Recognition of a Colicin D Immunity Protein Domain by an Antibody Fv

The target was a colicin D immunity protein domain-containing protein from Sphingobacterium, of which the sequence shown may represent a single domain.

Target sequence: MVDLKKVQEDYLLLLQLVQSEMAMNTSVESLFNYLKSKEGHFTHFDQNFNSKDLLEFIRTVNRYADEFLFSDQNNAQIRKLMNSIYENLG

Starting antibody variable domains: VH: EVQLVESGGGLVKPGGSLKLSCAASGFKFGDYIMSWVRQSPEKRLEWVATIDDEDGSTYYPDSVKGRFTISRDNAKNTLYLQMSSLRSDDTAIYYCTRLFHTSKAFAYWGQGTILTVSS VL: DIVVTQSPKFMSTSAGDRVSITCKARQDISNSLNWYQQKPGQSPKLLIYRASIRRTGVPDRFTGSGSGTDFTLTISSVQSEDVADYFCQQSYSYPFTFGAGTKLELK

Structure prediction before any mutation:
């Protein structure tokens, strides 16, 4: 059962938080660009939407983010959002 | 939180066999590359096996190739190391590790389980 | 196999001193060098990966530097809790290989 509104809200907040981390640590730029590349898929769900592709995308994001140094302020929230999206899509 | 707990170590005679287990929790086990790393009594670290998350490919150094088999059961969140034809120089602490995906650094380590191979 | 050679083997120092440990790879491994700390009675712990990136929770006094073949771990002001064995390891290609270790002690 997928709560697409929750997924969309969490994705947009995640994108915002990762973007703010770029200002303090440019090494996360590749993660932000990767996240941004799928923004349309998260903001405009349609009836042909294949959740398998988004699940693989978030799985990749989770593994990738495992290596990034996020600020102490945002790290826990970023990881919580990633897990929430993953759980709701899976 | 990520936890890795090894078990199954013990005393084995040369030529014997033993299977180690690693119980994983706190993460989606099937999504991560896993390895075994051992540490000799002289404190030397040696990588001994890796199993890939995507296609299940396995990798071994020549020192254990053909004698050790890494495997995983994603339903049980458990990593295994089947060891056979054991030698005295296999005596070590065996650590279960979870790797960073891109850098392949050994990012998380269990507490280890001790294998002693002695006649 | 890509041999990595670590030096010194032993280091005895005083609290507050700056120390450096070197790791030399036999061939160019780009930035694929990682550093581990192992305190007495504990498992190894990742400190630095990709030559210079500090793992979350690792104090600022630990700095990794270098690329290609020559790498350095620097501790800018040694603390008593830094007494440990330190290992470098290349993750450029299989088989992954470790340096022989450096034992750091306080006088």

The site comprised a helical stretch bearing Arg59, Arg63, Tyr64, Asp66 and Glu67, the following loop from Phe68 to Asp72, and further helical residues including Asn75 and Tyr86. Antibody residues carry the prefix H: (heavy chain) or L: (light chain), while target residues have none. Numbering is sequential along each chain.

All structures and binding outcomes were computational estimates, and none was measured. Each round was compared with the parent sequence, the best design up to that point. The starting antibody could not be placed reliably on the target.

Round 1. H:p.Arg98Leu/p.Ser103His was inferior by the score. The pair removed a positive charge from CDR-H3 and replaced a small hydroxyl side chain with a ring. Neither parent nor variant had a dependable binding mode, so no contact could account for the decline.

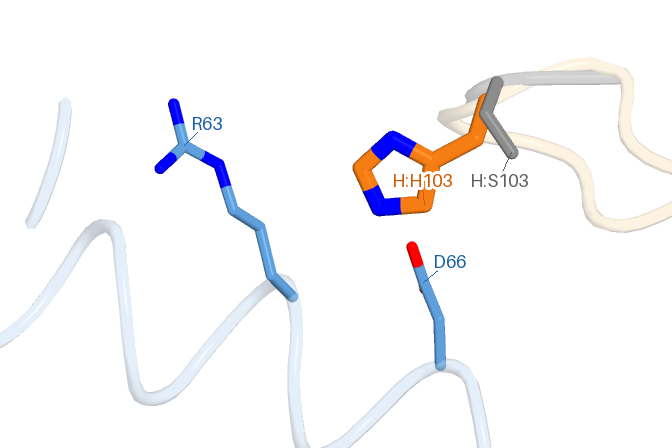
H:p.Ser103His near Arg63 and Asp66, with the old binder laid onto the new pose, the old side chain gray, the new one orange and target residues blue. In every panel, a dashed line is a polar contact in that particular model; the text goes by what most predictions agree on, which may be fewer bonds.

Round 2. The calculation disfavored L:p.Tyr49Lys/p.Arg55Val. A framework aromatic residue became cationic, while an arginine in CDR-L2 became small and hydrophobic. Placement remained uncertain, and the two effects could not be separated.

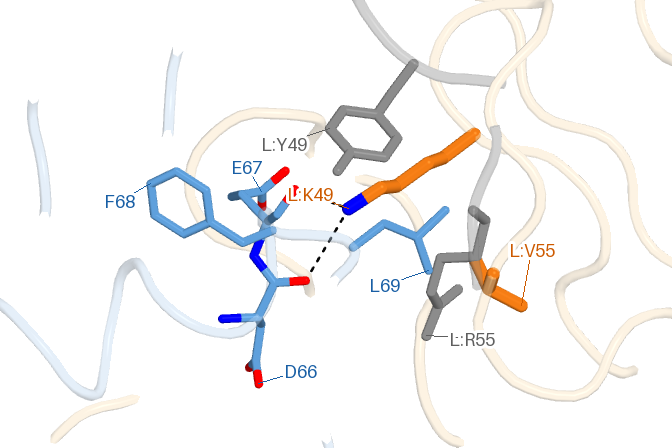
L:p.Tyr49Lys/p.Arg55Val with Asp66, Glu67, Phe68 and Leu69.

Round 3. H:p.Phe100His was predicted to be damaging. It made a CDR-H3 ring smaller and more polar, but yielded no credible complex from which to read a cause.

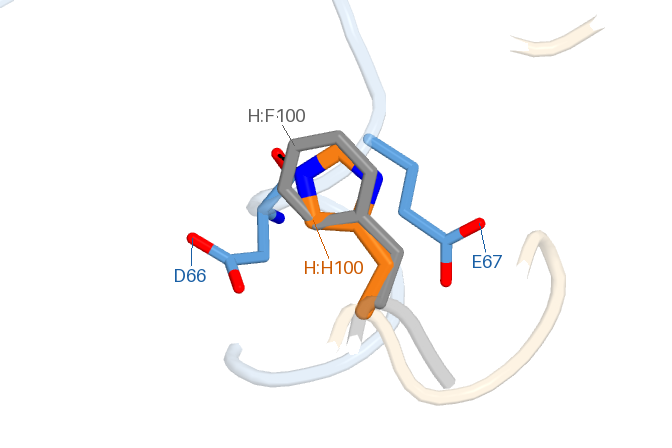
H:p.Phe100His with Asp66 and Glu67.

Round 4. H:p.Thr102Ser was predicted to be tolerated. With the methyl group removed, the model showed this CDR-H3 residue hydrogen-bonding to Glu67 through its backbone. That contact brought no clear advantage, and the starting sequence remained the parent.

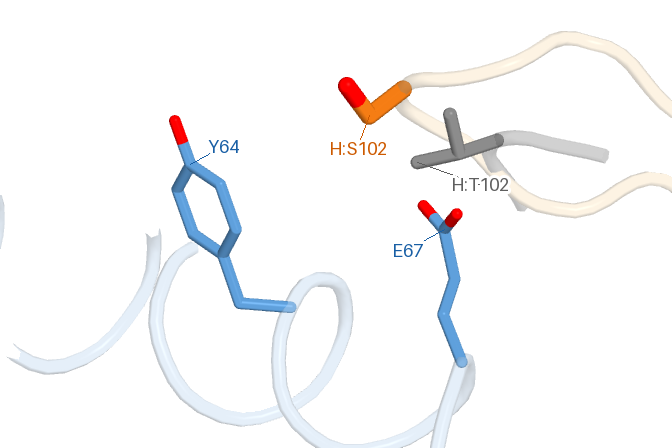
H:p.Thr102Ser with Tyr64 and Glu67.

Round 5. H:p.Phe100Gly was inferior by the score. Glycine removes the side chain and loosens the backbone, which may have been costly, although the geometry was too uncertain to show it.

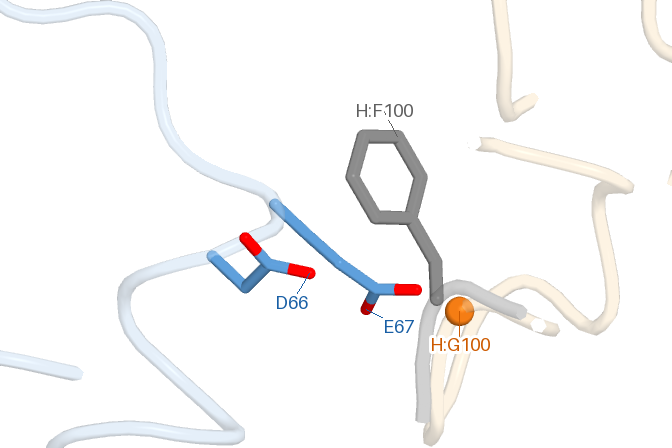
H:p.Phe100Gly with Asp66 and Glu67.

Round 6. H:p.Tyr32Leu/p.Phe100Leu was disfavored by the calculation. Aliphatic side chains replaced aromatic rings in CDR-H1 and CDR-H3. The antibody still lacked a settled orientation, leaving the result unexplained.

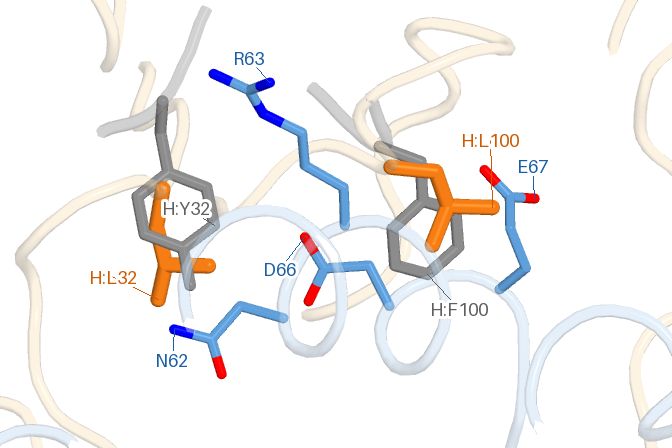
H:p.Tyr32Leu/p.Phe100Leu with Asn62, Arg63, Asp66 and Glu67.

Round 7. H:p.His101Tyr/L:p.Thr56Tyr was predicted to be advantageous and became the parent sequence. A well-defined complex now emerged. In CDR-H3, H:Tyr101 lay against Arg63 and hydrogen-bonded to Glu67 through its backbone. In CDR-L2, L:Tyr56 rested on Leu69 and formed a hydrogen bond with Asp72. Tyrosine offers both a broad packing face and a hydroxyl group, and the pair plausibly anchored helix and loop together. Their individual contributions were not isolated.

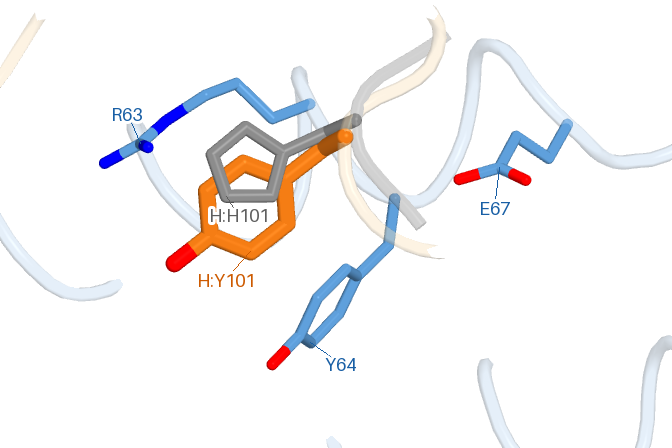
H:p.His101Tyr with Arg63, Tyr64 and Glu67.

Round 8. H:p.Tyr32Gly/p.Tyr108His was far inferior by the score. In the parent, H:Tyr32 had leaned on Arg63, and H:Tyr108 of CDR-H3 had hydrogen-bonded to Asp66. The variant no longer adopted a reliable pose. Losing the ring beside the arginine, shortening the group that reached the aspartate, or both could have been responsible.

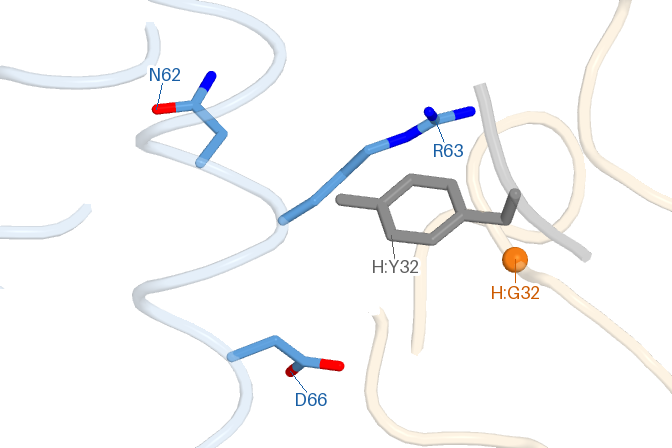
H:p.Tyr32Gly with Asn62, Arg63 and Asp66.

Round 9. The calculation was essentially indifferent to H:p.Ser103Thr. Serine and threonine each engaged Glu67 through backbone and side-chain hydrogen bonds. The hydroxyl was conserved and the added methyl group apparently contributed little, so serine was retained.

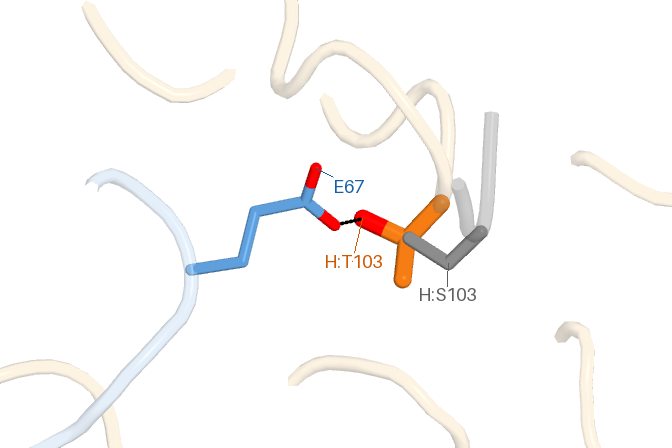
H:p.Ser103Thr with Glu67.

Round 10. H:p.Tyr32Trp/p.Phe100His was superior by the score, and both substitutions were carried forward. The larger ring of H:Trp32 covered Asp66 as well as Arg63. H:His100 preserved the packing of phenylalanine against Asp66 and Glu67 and added a hydrogen bond to the Asp66 backbone. Histidine alone had been disfavored in round 3, before a pose was established. Either its value depended on the surrounding interface or tryptophan supplied the gain.

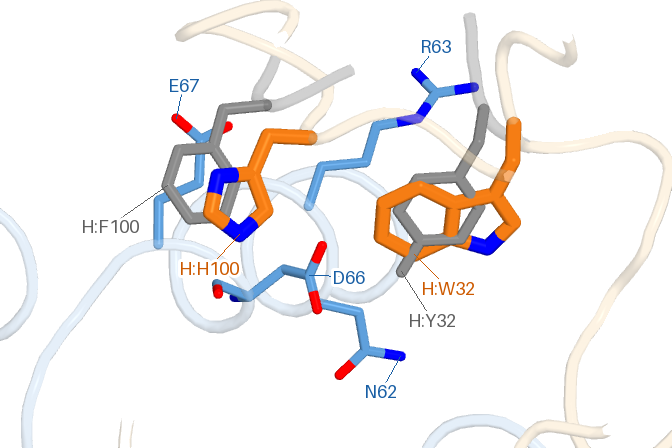
H:p.Tyr32Trp/p.Phe100His with Asn62, Arg63, Asp66 and Glu67.

Round 11. H:p.Ser103Asn/p.Tyr108Val was predicted to be severely damaging. H:Ser103 had bonded to Glu67 through its backbone, whereas H:Tyr108 had only grazed Asp66. These modest contacts did not readily explain why the whole complex became uncertain. Asparagine may have fitted poorly, or H:Tyr108 may have supported the shape of CDR-H3. Its replacement had also accompanied the large decline in round 8, though again alongside another substitution.

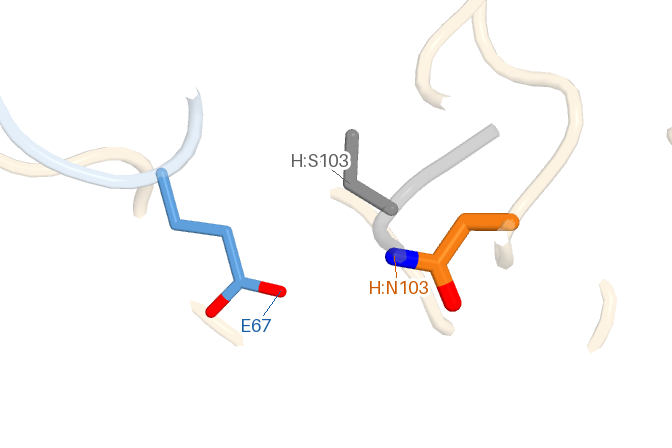
H:p.Ser103Asn with Glu67.

Round 12. The calculation favored H:p.Thr102Tyr, which entered the parent sequence. Threonine had hydrogen-bonded to Glu67 through both backbone and side chain. Tyrosine kept only the backbone bond but spread across Arg63, Tyr64 and Glu67, while H:Tyr108 regained its hydrogen bond to Asp66. Broad packing seemed to be worth more here than a small hydroxyl side chain, consistent with the neutral exchange in round 4.

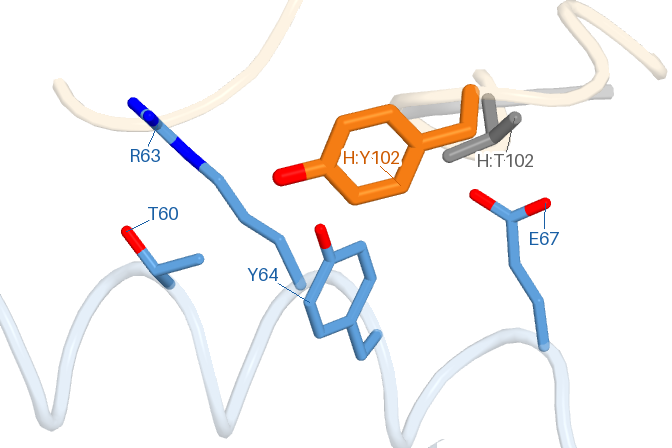
H:p.Thr102Tyr with Thr60, Arg63, Tyr64 and Glu67.

Round 13. H:p.His100Lys was superior by the score and was adopted. Lysine maintained the hydrogen bond to the Asp66 backbone and the packing on Glu67, and it added a salt bridge to Asp66. Nearby, H:Ser103 gained a hydrogen bond to Glu67, while H:Tyr108 lost its bond to Asp66. A flexible, fully charged side chain probably complemented this acidic patch better than the largely neutral histidine.

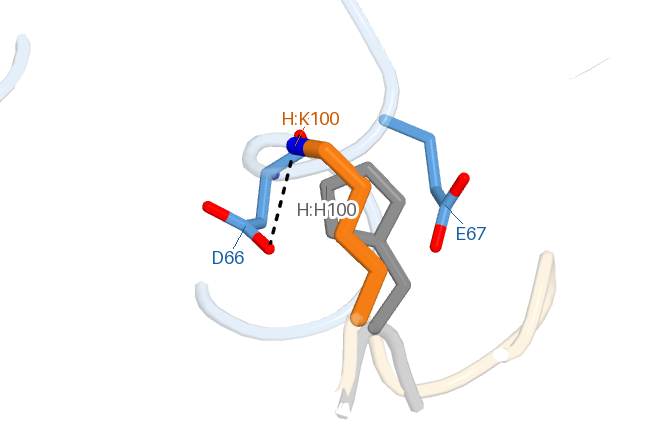
H:p.His100Lys with Asp66 and Glu67.

Round 14. L:p.Arg55Gln was predicted to be tolerated, and the parent was left unchanged. Both side chains merely brushed Leu69, so the charge at this CDR-L2 position appeared dispensable. The neighboring L:Arg54 came to rest on Leu69 without appreciable benefit.

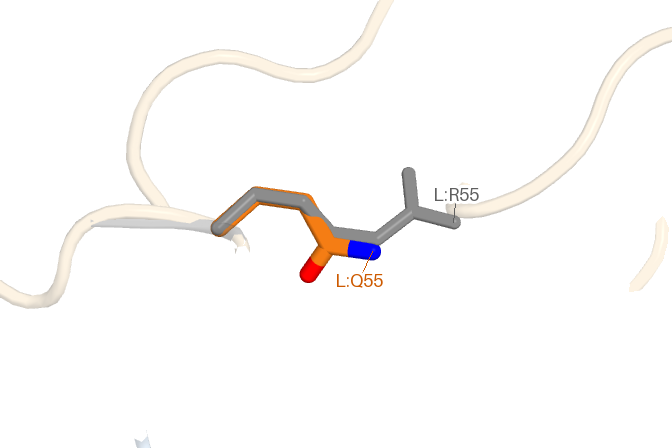
L:p.Arg55Gln, with no target residue close enough to be drawn.

Round 15. H:p.Tyr102Arg was strongly disfavored by the calculation. Arginine kept the backbone hydrogen bond and packing at Glu67 but gave up contact with Arg63 and Tyr64, and L:Tyr56 lost its hydrogen bond to Asp72. No salt bridge formed in compensation. Since the much smaller threonine had also served as a workable parent residue, lost packing may not have been the only cost, and repulsion from Arg63 could have contributed.

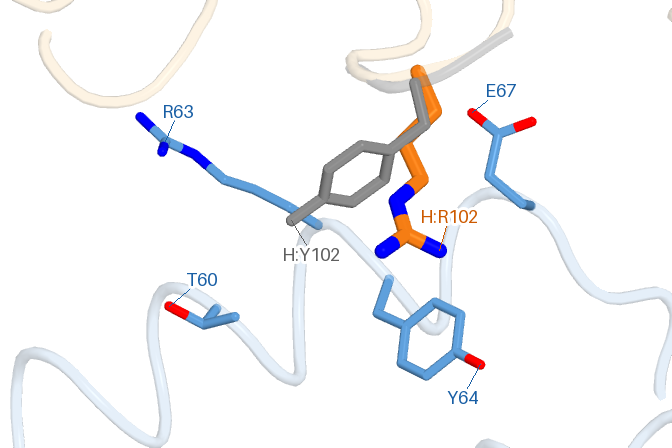
H:p.Tyr102Arg with Thr60, Arg63, Tyr64 and Glu67.

The best design was that of round 13, which carried H:p.Tyr32Trp/p.Phe100Lys/p.His101Tyr/p.Thr102Tyr and L:p.Thr56Tyr relative to the start. It was far superior to the starting antibody by the score, and its interface was modelled with confidence.

Final sequence: VH: EVQLVESGGGLVKPGGSLKLSCAASGFKFGDWIMSWVRQSPEKRLEWVATIDDEDGSTYYPDSVKGRFTISRDNAKNTLYLQMSSLRSDDTAIYYCTRLKYYSKAFAYWGQGTILTVSS VL: DIVVTQSPKFMSTSAGDRVSITCKARQDISNSLNWYQQKPGQSPKLLIYRASIRRYGVPDRFTGSGSGTDFTLTISSVQSEDVADYFCQQSYSYPFTFGAGTKLELK

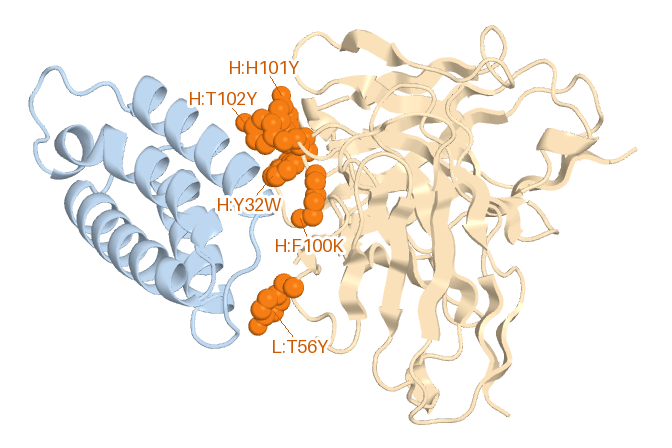
The final complex, with the target pale blue, the binder pale orange and side chains that differ from the start shown as orange spheres.

The predictions favored aromatic packing around Arg63 and positive charge directed at Asp66 and Glu67. H:Trp32, H:Tyr101 and H:Tyr102 supplied the rings, with H:Tyr102 also reaching Tyr64. H:Lys100 and H:Arg98 formed salt bridges with Asp66. Glu67 was held by L:Arg50, L:Tyr49, the backbone of H:Tyr102 and the small hydroxyl residue H:Ser103, for which threonine served about equally well. On one flank, L:Tyr56 covered Leu69, Asp72 and Asn75 and hydrogen-bonded to Asp72. On the other, H:Asp31 and H:Asp53 paired with Arg59 and Arg63, respectively, while H:Lys28 and H:Asp31 met Tyr86, although these positions were never varied.

The calculation argued against arginine at H:102, so positive charge appeared useful only where it could meet a carboxylate. In the starting background, it also disfavored glycine or histidine at H:100. Paired substitutions further suggested caution in shrinking H:32, placing asparagine at H:103 or replacing H:Tyr108, without establishing any of these as the sole cause of a decline.